Student: The target is an outer membrane protein beta-barrel domain-containing protein from Microbulbifer.

Target: MKLLRFAIPLLTAVISMPSFANQNGVGLGLAYDLGVGVTAQFRGTSIFVNSDAIAVDMRLQNFRNDRGTAYVYIDAGGFYEDGGRDSYNDKAGVRLPIGLSFGIAPSVQAYVQAVPNFAFSDNENQEGFGVDGALGLRLRF

Starting minibinder: MSKSELLLAIALAKIAIKNLKIFKEKVKNGEDLYGFEDYEDEYDEEYGDNYDISDEEQLIALDAAIKFVEFMLKEFEKQL

The predicted pose of the binder on its target:
């Protein structure tokens, strides 16, 4: 409930973007990131959301070969993760996803990423530098 | 994670590993990698800087990605 209130407006905003229907670079899918949830990607912005967490990343760099079918990327972004019934275990921070994106079928994109991040929390045991993993599948329109 | 969420994470990891290995073999064999939707042209022109890498560098990245997801899969399976 706490973060679902953001998921619906965010999804509505994405669908309402003026160029949504005219772009083949829009992706929606399923991922493991800050738990299992939904991933969306639009014009270099990636979003992850589930009932407990949200992350938003912006594409900074792409590294690809001249055959053009897979690429390594670096993003930068932020995240928030609800810690449960009280705010002591909530955490928010910044992240620097480093990953690989590739097509596995017509209109199906896969990605995997290592996620160096720095978290802030009232719980000292959740603060500081970490490296997480994420992976998912997106359908491209 | 719930058991159902854990099983989904395991499934996603297995799909990723399988396809990363297929893609690695294609790069190693010099196979034509075109045939998917061309998402790169739209991303390249509008979003982020673009740099070229060699097949050797891409194979290094693919190997690293496979090992990373294999580690994630192992960790997920411990929780099952």
């Amino acid at each position: 409930m706490k973060l679902l209130r953001f998921a619906i407006p965010l999804l509505t905003a994405v669908i309402s973007m003026p160029s949504f229907a005219n772009q083949n670079g829009v992706g929606l899918g399923l991922a493991y990131d800050l738990g299992v949830g939904v991933t969306a990607q639009f014009r270099g912005t990636s979003i992850f959301v589930n009932s407990d967490a949200i992350a938003v990343d912006m594409r900074l760099q792409n590294f690809r070969n001249d055959r053009g079918t897979a690429y390594v990327y670096i993003d930068a972004g932020g995240f928030y993760e609800d810690g449960g019934r009280d705010s002591y275990n909530d955490k928010a921070g910044v992240r620097l996803p480093i990953g690989l994106s590739f097509g596995i079928a017509p209109s199906v994109q896969a990605y995997v990423q290592a996620v160096p991040n720095f978290a802030f929390s009232d719980n000292e045991n959740q603060e500081g530098f970490g490296v997480d993993g994420a992976l998912g599948l997106r359908l491209r329109f | 994670m719930s058991k159902s969420e854990l099983l989904l994470a395991i499934a996603l990891a297995k799909i990723a590993i399988k396809n990363l290995k297929i893609f690695k073999e294609k790069v190693k064999n010099g196979e034509d990698l075109y045939g998917f939707e061309d998402y790169e042209d739209e991303y390249d022109e509008e979003y982020g800087d673009n740099y070229d890498i060699s097949d050797e560098e891409q194979l290094i990245a693919l190997d690293a990605a496979i090992k990373f997801v294999e580690f994630m899969l192992k960790e997920f399976e411990k929780q099952l």

All structures and binding effects here are predictions, not measurements, and may be mistaken.

What does A9L/A13W/D49V/I53Y do to the binder?

Tutor: It scores far below the start. Binder D49 and I53 originally hydrogen-bond, backbone to backbone, with the target strand around N62 and R64. The mutant cannot be placed reliably, so its contacts cannot show which change is responsible.

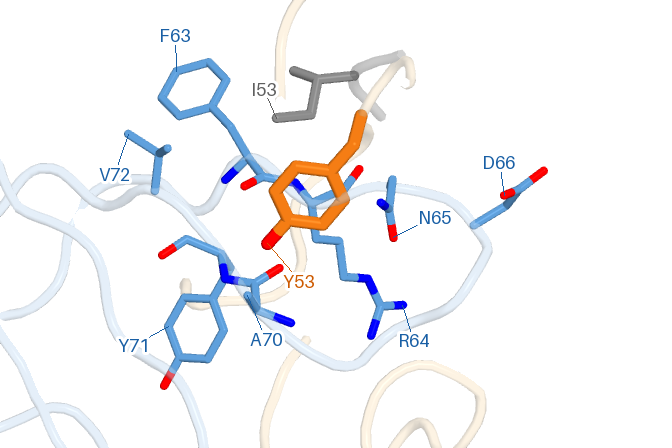
I53Y overlaid on the earlier pose near target F63 and R64, with the old side chain gray, the new orange and the target blue. Here and below, any dashes link polar atoms that lie close in one sampled model; some don't hold up in repeat predictions, and the text doesn't count them.

Student: And A9L/L20M/E42Y/Y51T?

Tutor: Computed binding goes far down. Binder T51 keeps the strand pairing but offers target F63 no aromatic ring. The larger L9 reaches target V36, while the binder's first helix loses contacts at L8, L12 and I15. Either disturbance could matter.

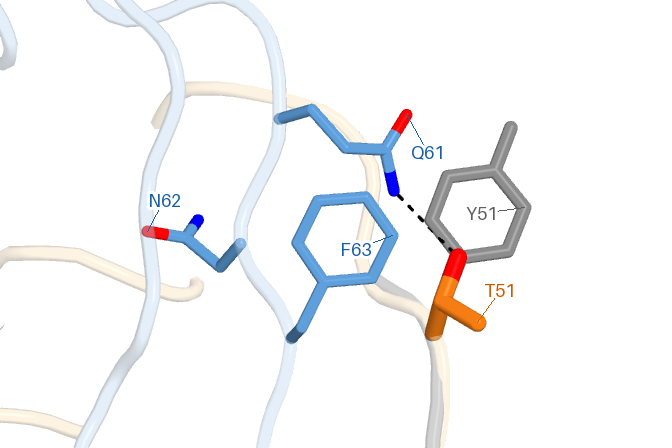
Y51T beside target Q61, N62 and F63.

Student: What about L12K/Y39D/L62F/F76L?

Tutor: It is expected to hurt greatly. Binder L12 rests against target A31, L135 and L137, a greasy patch that probably suits charged lysine poorly. Binder F62 gains contacts, but the pose shifts and the first helix loses others.

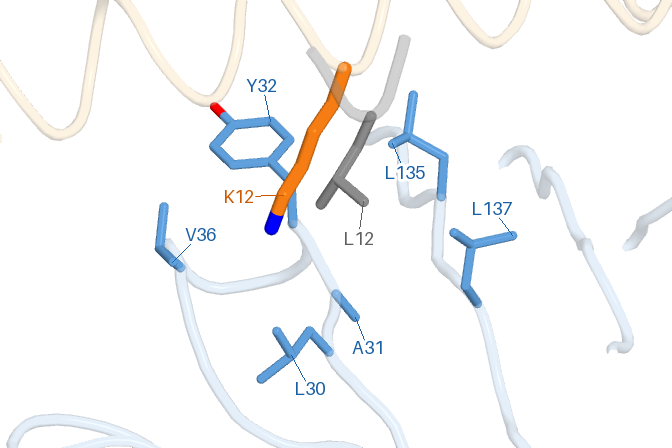
L12K near target A31, L135 and L137.

Student: How does I15L/E40Q/Y43L/D52R fare?

Tutor: It scores level with the start, which stays. Binder L15 still meets target L137, and L43 trades target Q41 and R140 for R43. Binder R52 puts a like charge near target R64, with no evident net cost.

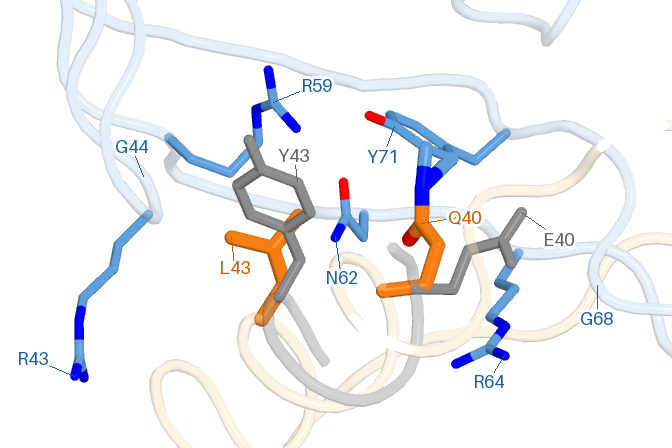
Y43L and E40Q near target R43, R64 and Y71.

Student: What happens with D49P/N50T/Q58L?

Tutor: Computed binding goes up, making this the best design so far. Binder L58 replaces hydrogen bonds with packing against target N65 and A70, and T50 lies along target N62 to R64. Proline, lacking a backbone NH, gives up position 49's strand pairing. The pose shifts, and added packing may outweigh the lost bonds, though no change is isolated.

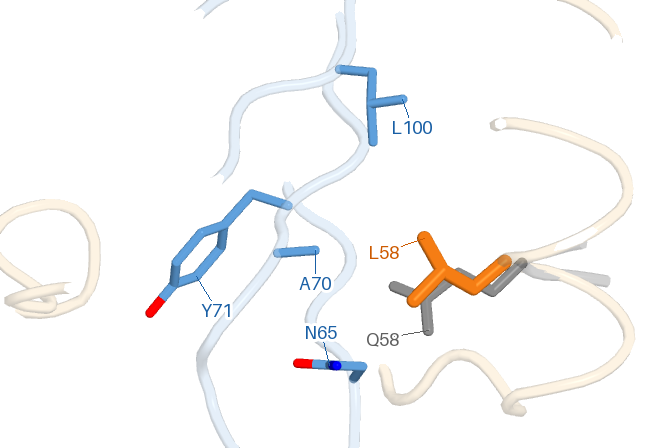
Q58L beside target N65 and A70.

Student: Building on that, G35D/E37S/A61V?

Tutor: Predicted binding holds steady, so none is kept. Binder V61 fits more closely against target V72 and L100, while D35 and S37 only graze the target.

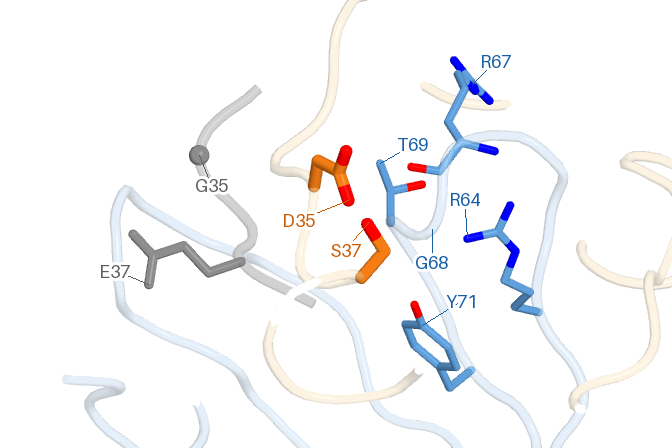
E37S and G35D near target R64, G68 and Y71, with the old binder overlaid on the new pose.

Student: And A9K/L20Y/F36L?

Tutor: It is much less likely to bind, by the model. Binder Y20 and L36 gain hydrogen bonds to the target backbone, but L12 leaves target A31 and L137. Binder K9, charged and against target Y32 and V36, may unsettle the first helix.

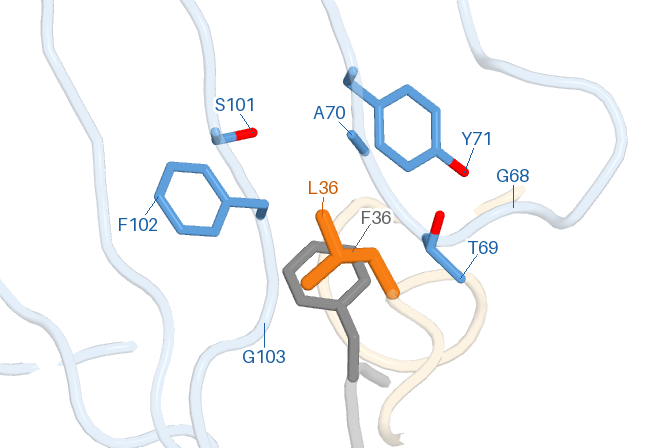
F36L near target G68, Y71 and F102.

Student: What does A16M/F36I/E37S do?

Tutor: It scores about the same and is set aside. Binder M16 reaches target F102, A110 and Y111, while I36 loses the phenylalanine's packing on target Y71 and F102. Gain and loss may cancel.

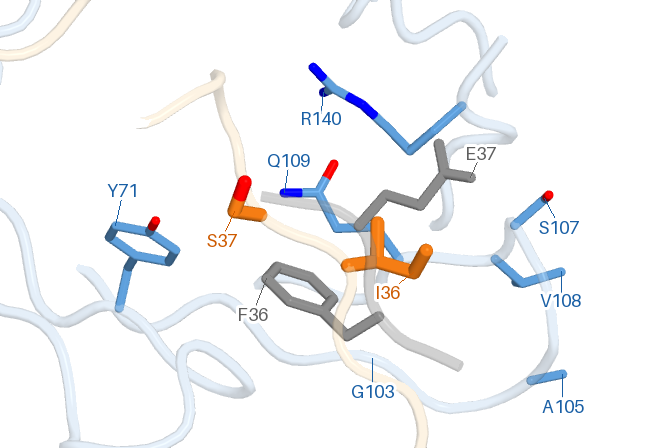
F36I and E37S near target Y71, G103 and Q109.

Student: How about L33V/E37A/D38E/I53L?

Tutor: Computed binding hardly moves, and nothing carries forward. Binder position 38 exchanges a salt bridge with target R64 for one with R140, and L53 preserves the backbone bond to target R64.

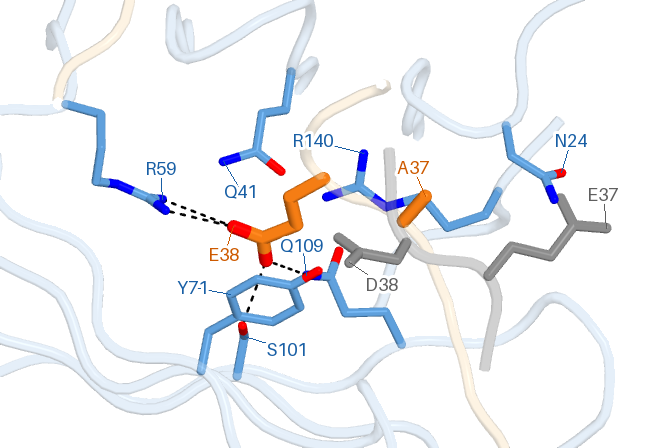
D38E and E37A near target Y71, Q109 and R140, with the old binder overlaid on the new pose.

Student: And L20Y/F36L/Y39I/F68Y?

Tutor: This mutant scores below the best design so far. Binder Y20, L36 and Y68 all add hydrogen bonds to the target backbone, while I39 keeps target R140 but loses N24. The contacts do not clearly explain the drop.

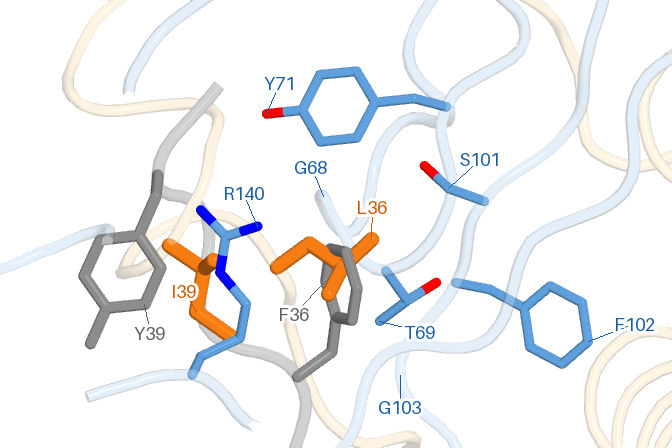
F36L and Y39I near target G68, F102 and R140.

Student: What comes of L33N/G35D/F36I/A61V?

Tutor: It is expected to help, and becomes the best design so far. Binder N33 hydrogen-bonds to the backbone of target G103, as leucine's side chain cannot. Binder I36 nestles among target T69, Y71 and F102 and pairs with G68's backbone, while binder V61 meets target V72. The changes other than L33N appear earlier without net benefit, so N33 or the combination may be what reseats the loop.

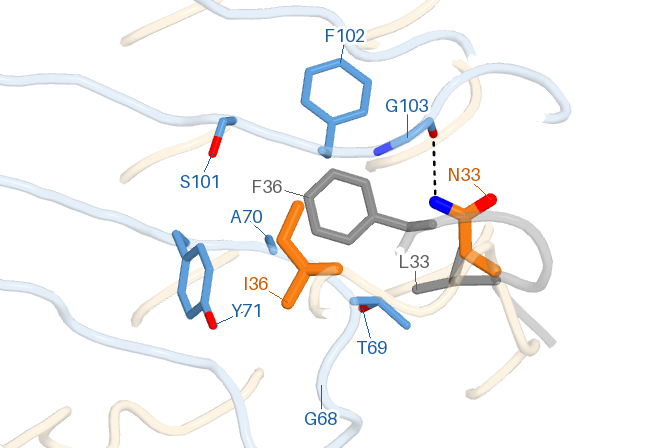
F36I and L33N near target G68, T69 and G103, with the old binder overlaid on the new pose.

Student: From there, L12I/N33L/I36F/E37Y?

Tutor: Computed binding goes down. Reverting binder positions 33 and 36 removes the bonds to target G103 and G68, and Y37 forfeits a salt bridge with target R64. That supports the loop's importance, although binder I12 also repacks.

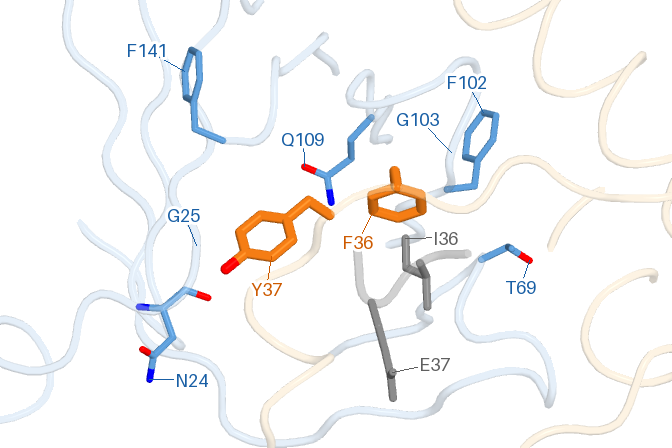
I36F and E37Y near target N24, G25 and F102, with the old binder overlaid on the new pose.

Student: What about E5D/F23V/E42A/D44E?

Tutor: It is about as likely to bind, by the model, and is not adopted. Binder D5 still touches target V36, and the smaller V23 retains target F102. Binder positions 42 and 44 have little contact to lose. Binder I36's bond to target G68 disappears, so it seems dispensable here.

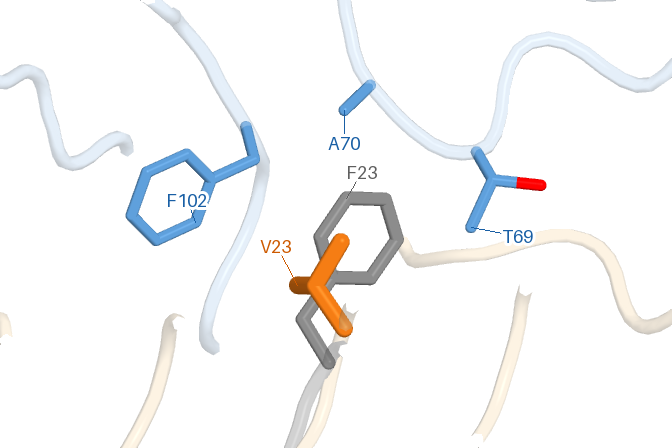
F23V beside target T69, A70 and F102.

Student: And Y34L/D38L/E40I/F76W?

Tutor: It is expected to hurt. Binder Y34 covers target G103 to P106, which L34 no longer holds. Nonpolar I40 cannot reproduce glutamate's salt bridge to target R59 or its hydrogen bonds to S101 and Q109. Both losses plausibly contribute.

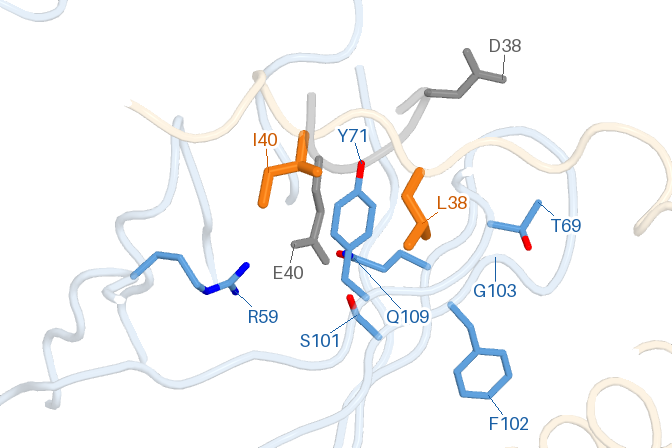
E40I and D38L near target R59, Y71 and Q109.

Student: How does L12T/Y34K/I53L/A65M do?

Tutor: It scores below the best design so far. Binder K34 loses the tyrosine's contacts, T12 leaves target A31 and L137, and L53 drops a backbone bond to target D66. New packing by binder M65 against target L100 and V112 apparently cannot compensate.

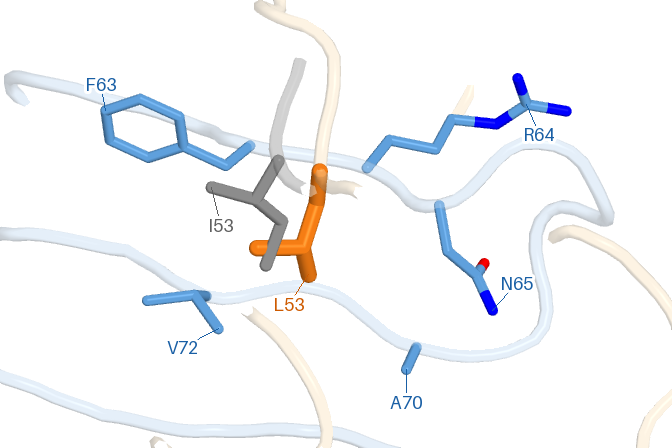
I53L beside target F63, R64 and V72.

Student: And E5S/Y39R/L58P/F68V?

Tutor: Computed binding goes down sharply. Binder Y39 lies against target S107 to Q109 and R140, whereas R39 finds no lasting partner, perhaps repelled by that arginine. Binder V68 loses the ring's contact with target A114 and G133. Binder P58 only brushes target N65 and A70, and may distort its own helix.

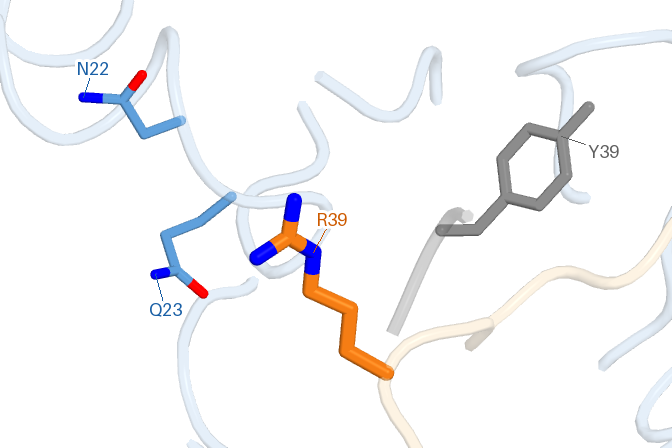
Y39R with target N22 and Q23, the old binder overlaid on the new pose.

Student: Which design comes out best overall?

Tutor: The one combining D49P/N50T/Q58L with L33N/G35D/F36I/A61V. It scores above the start, with a confidently predicted interface.

Its sequence: MSKSELLLAIALAKIAIKNLKIFKEKVKNGEDNYDIEDYEDEYDEEYGPTYDISDEELLIVLDAAIKFVEFMLKEFEKQL

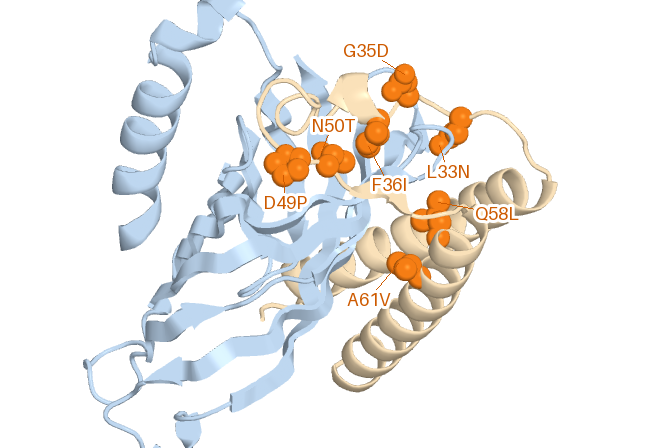
The final complex, with the target pale blue, the binder pale orange and side chains differing from the start as orange spheres.

Student: What does this target want from a binder?

Tutor: Since changes always come in groups, each preference is an inference. The predictions favor nonpolar helix faces against the target's strands: binder L12 on target A31 and L137, binder L58 on target N65 and A70, and binder F68 on target A114 and G133. They also favor a short binder strand, with Y51 and I53, pairing along target N62 to D66 and covering F63.

In the binder's loop, they favor a hydrogen-bonding N33 together with a branched I36, aromatic Y34 and Y39, and acidic E37 and E40 facing target R64 and R59. They argue against polar residues at binder position 12, proline at 58, and removing the rings at 34, 39, 51 or 68. Extra hydrogen bonds alone do not ensure better predicted binding, as both L20Y mutants show.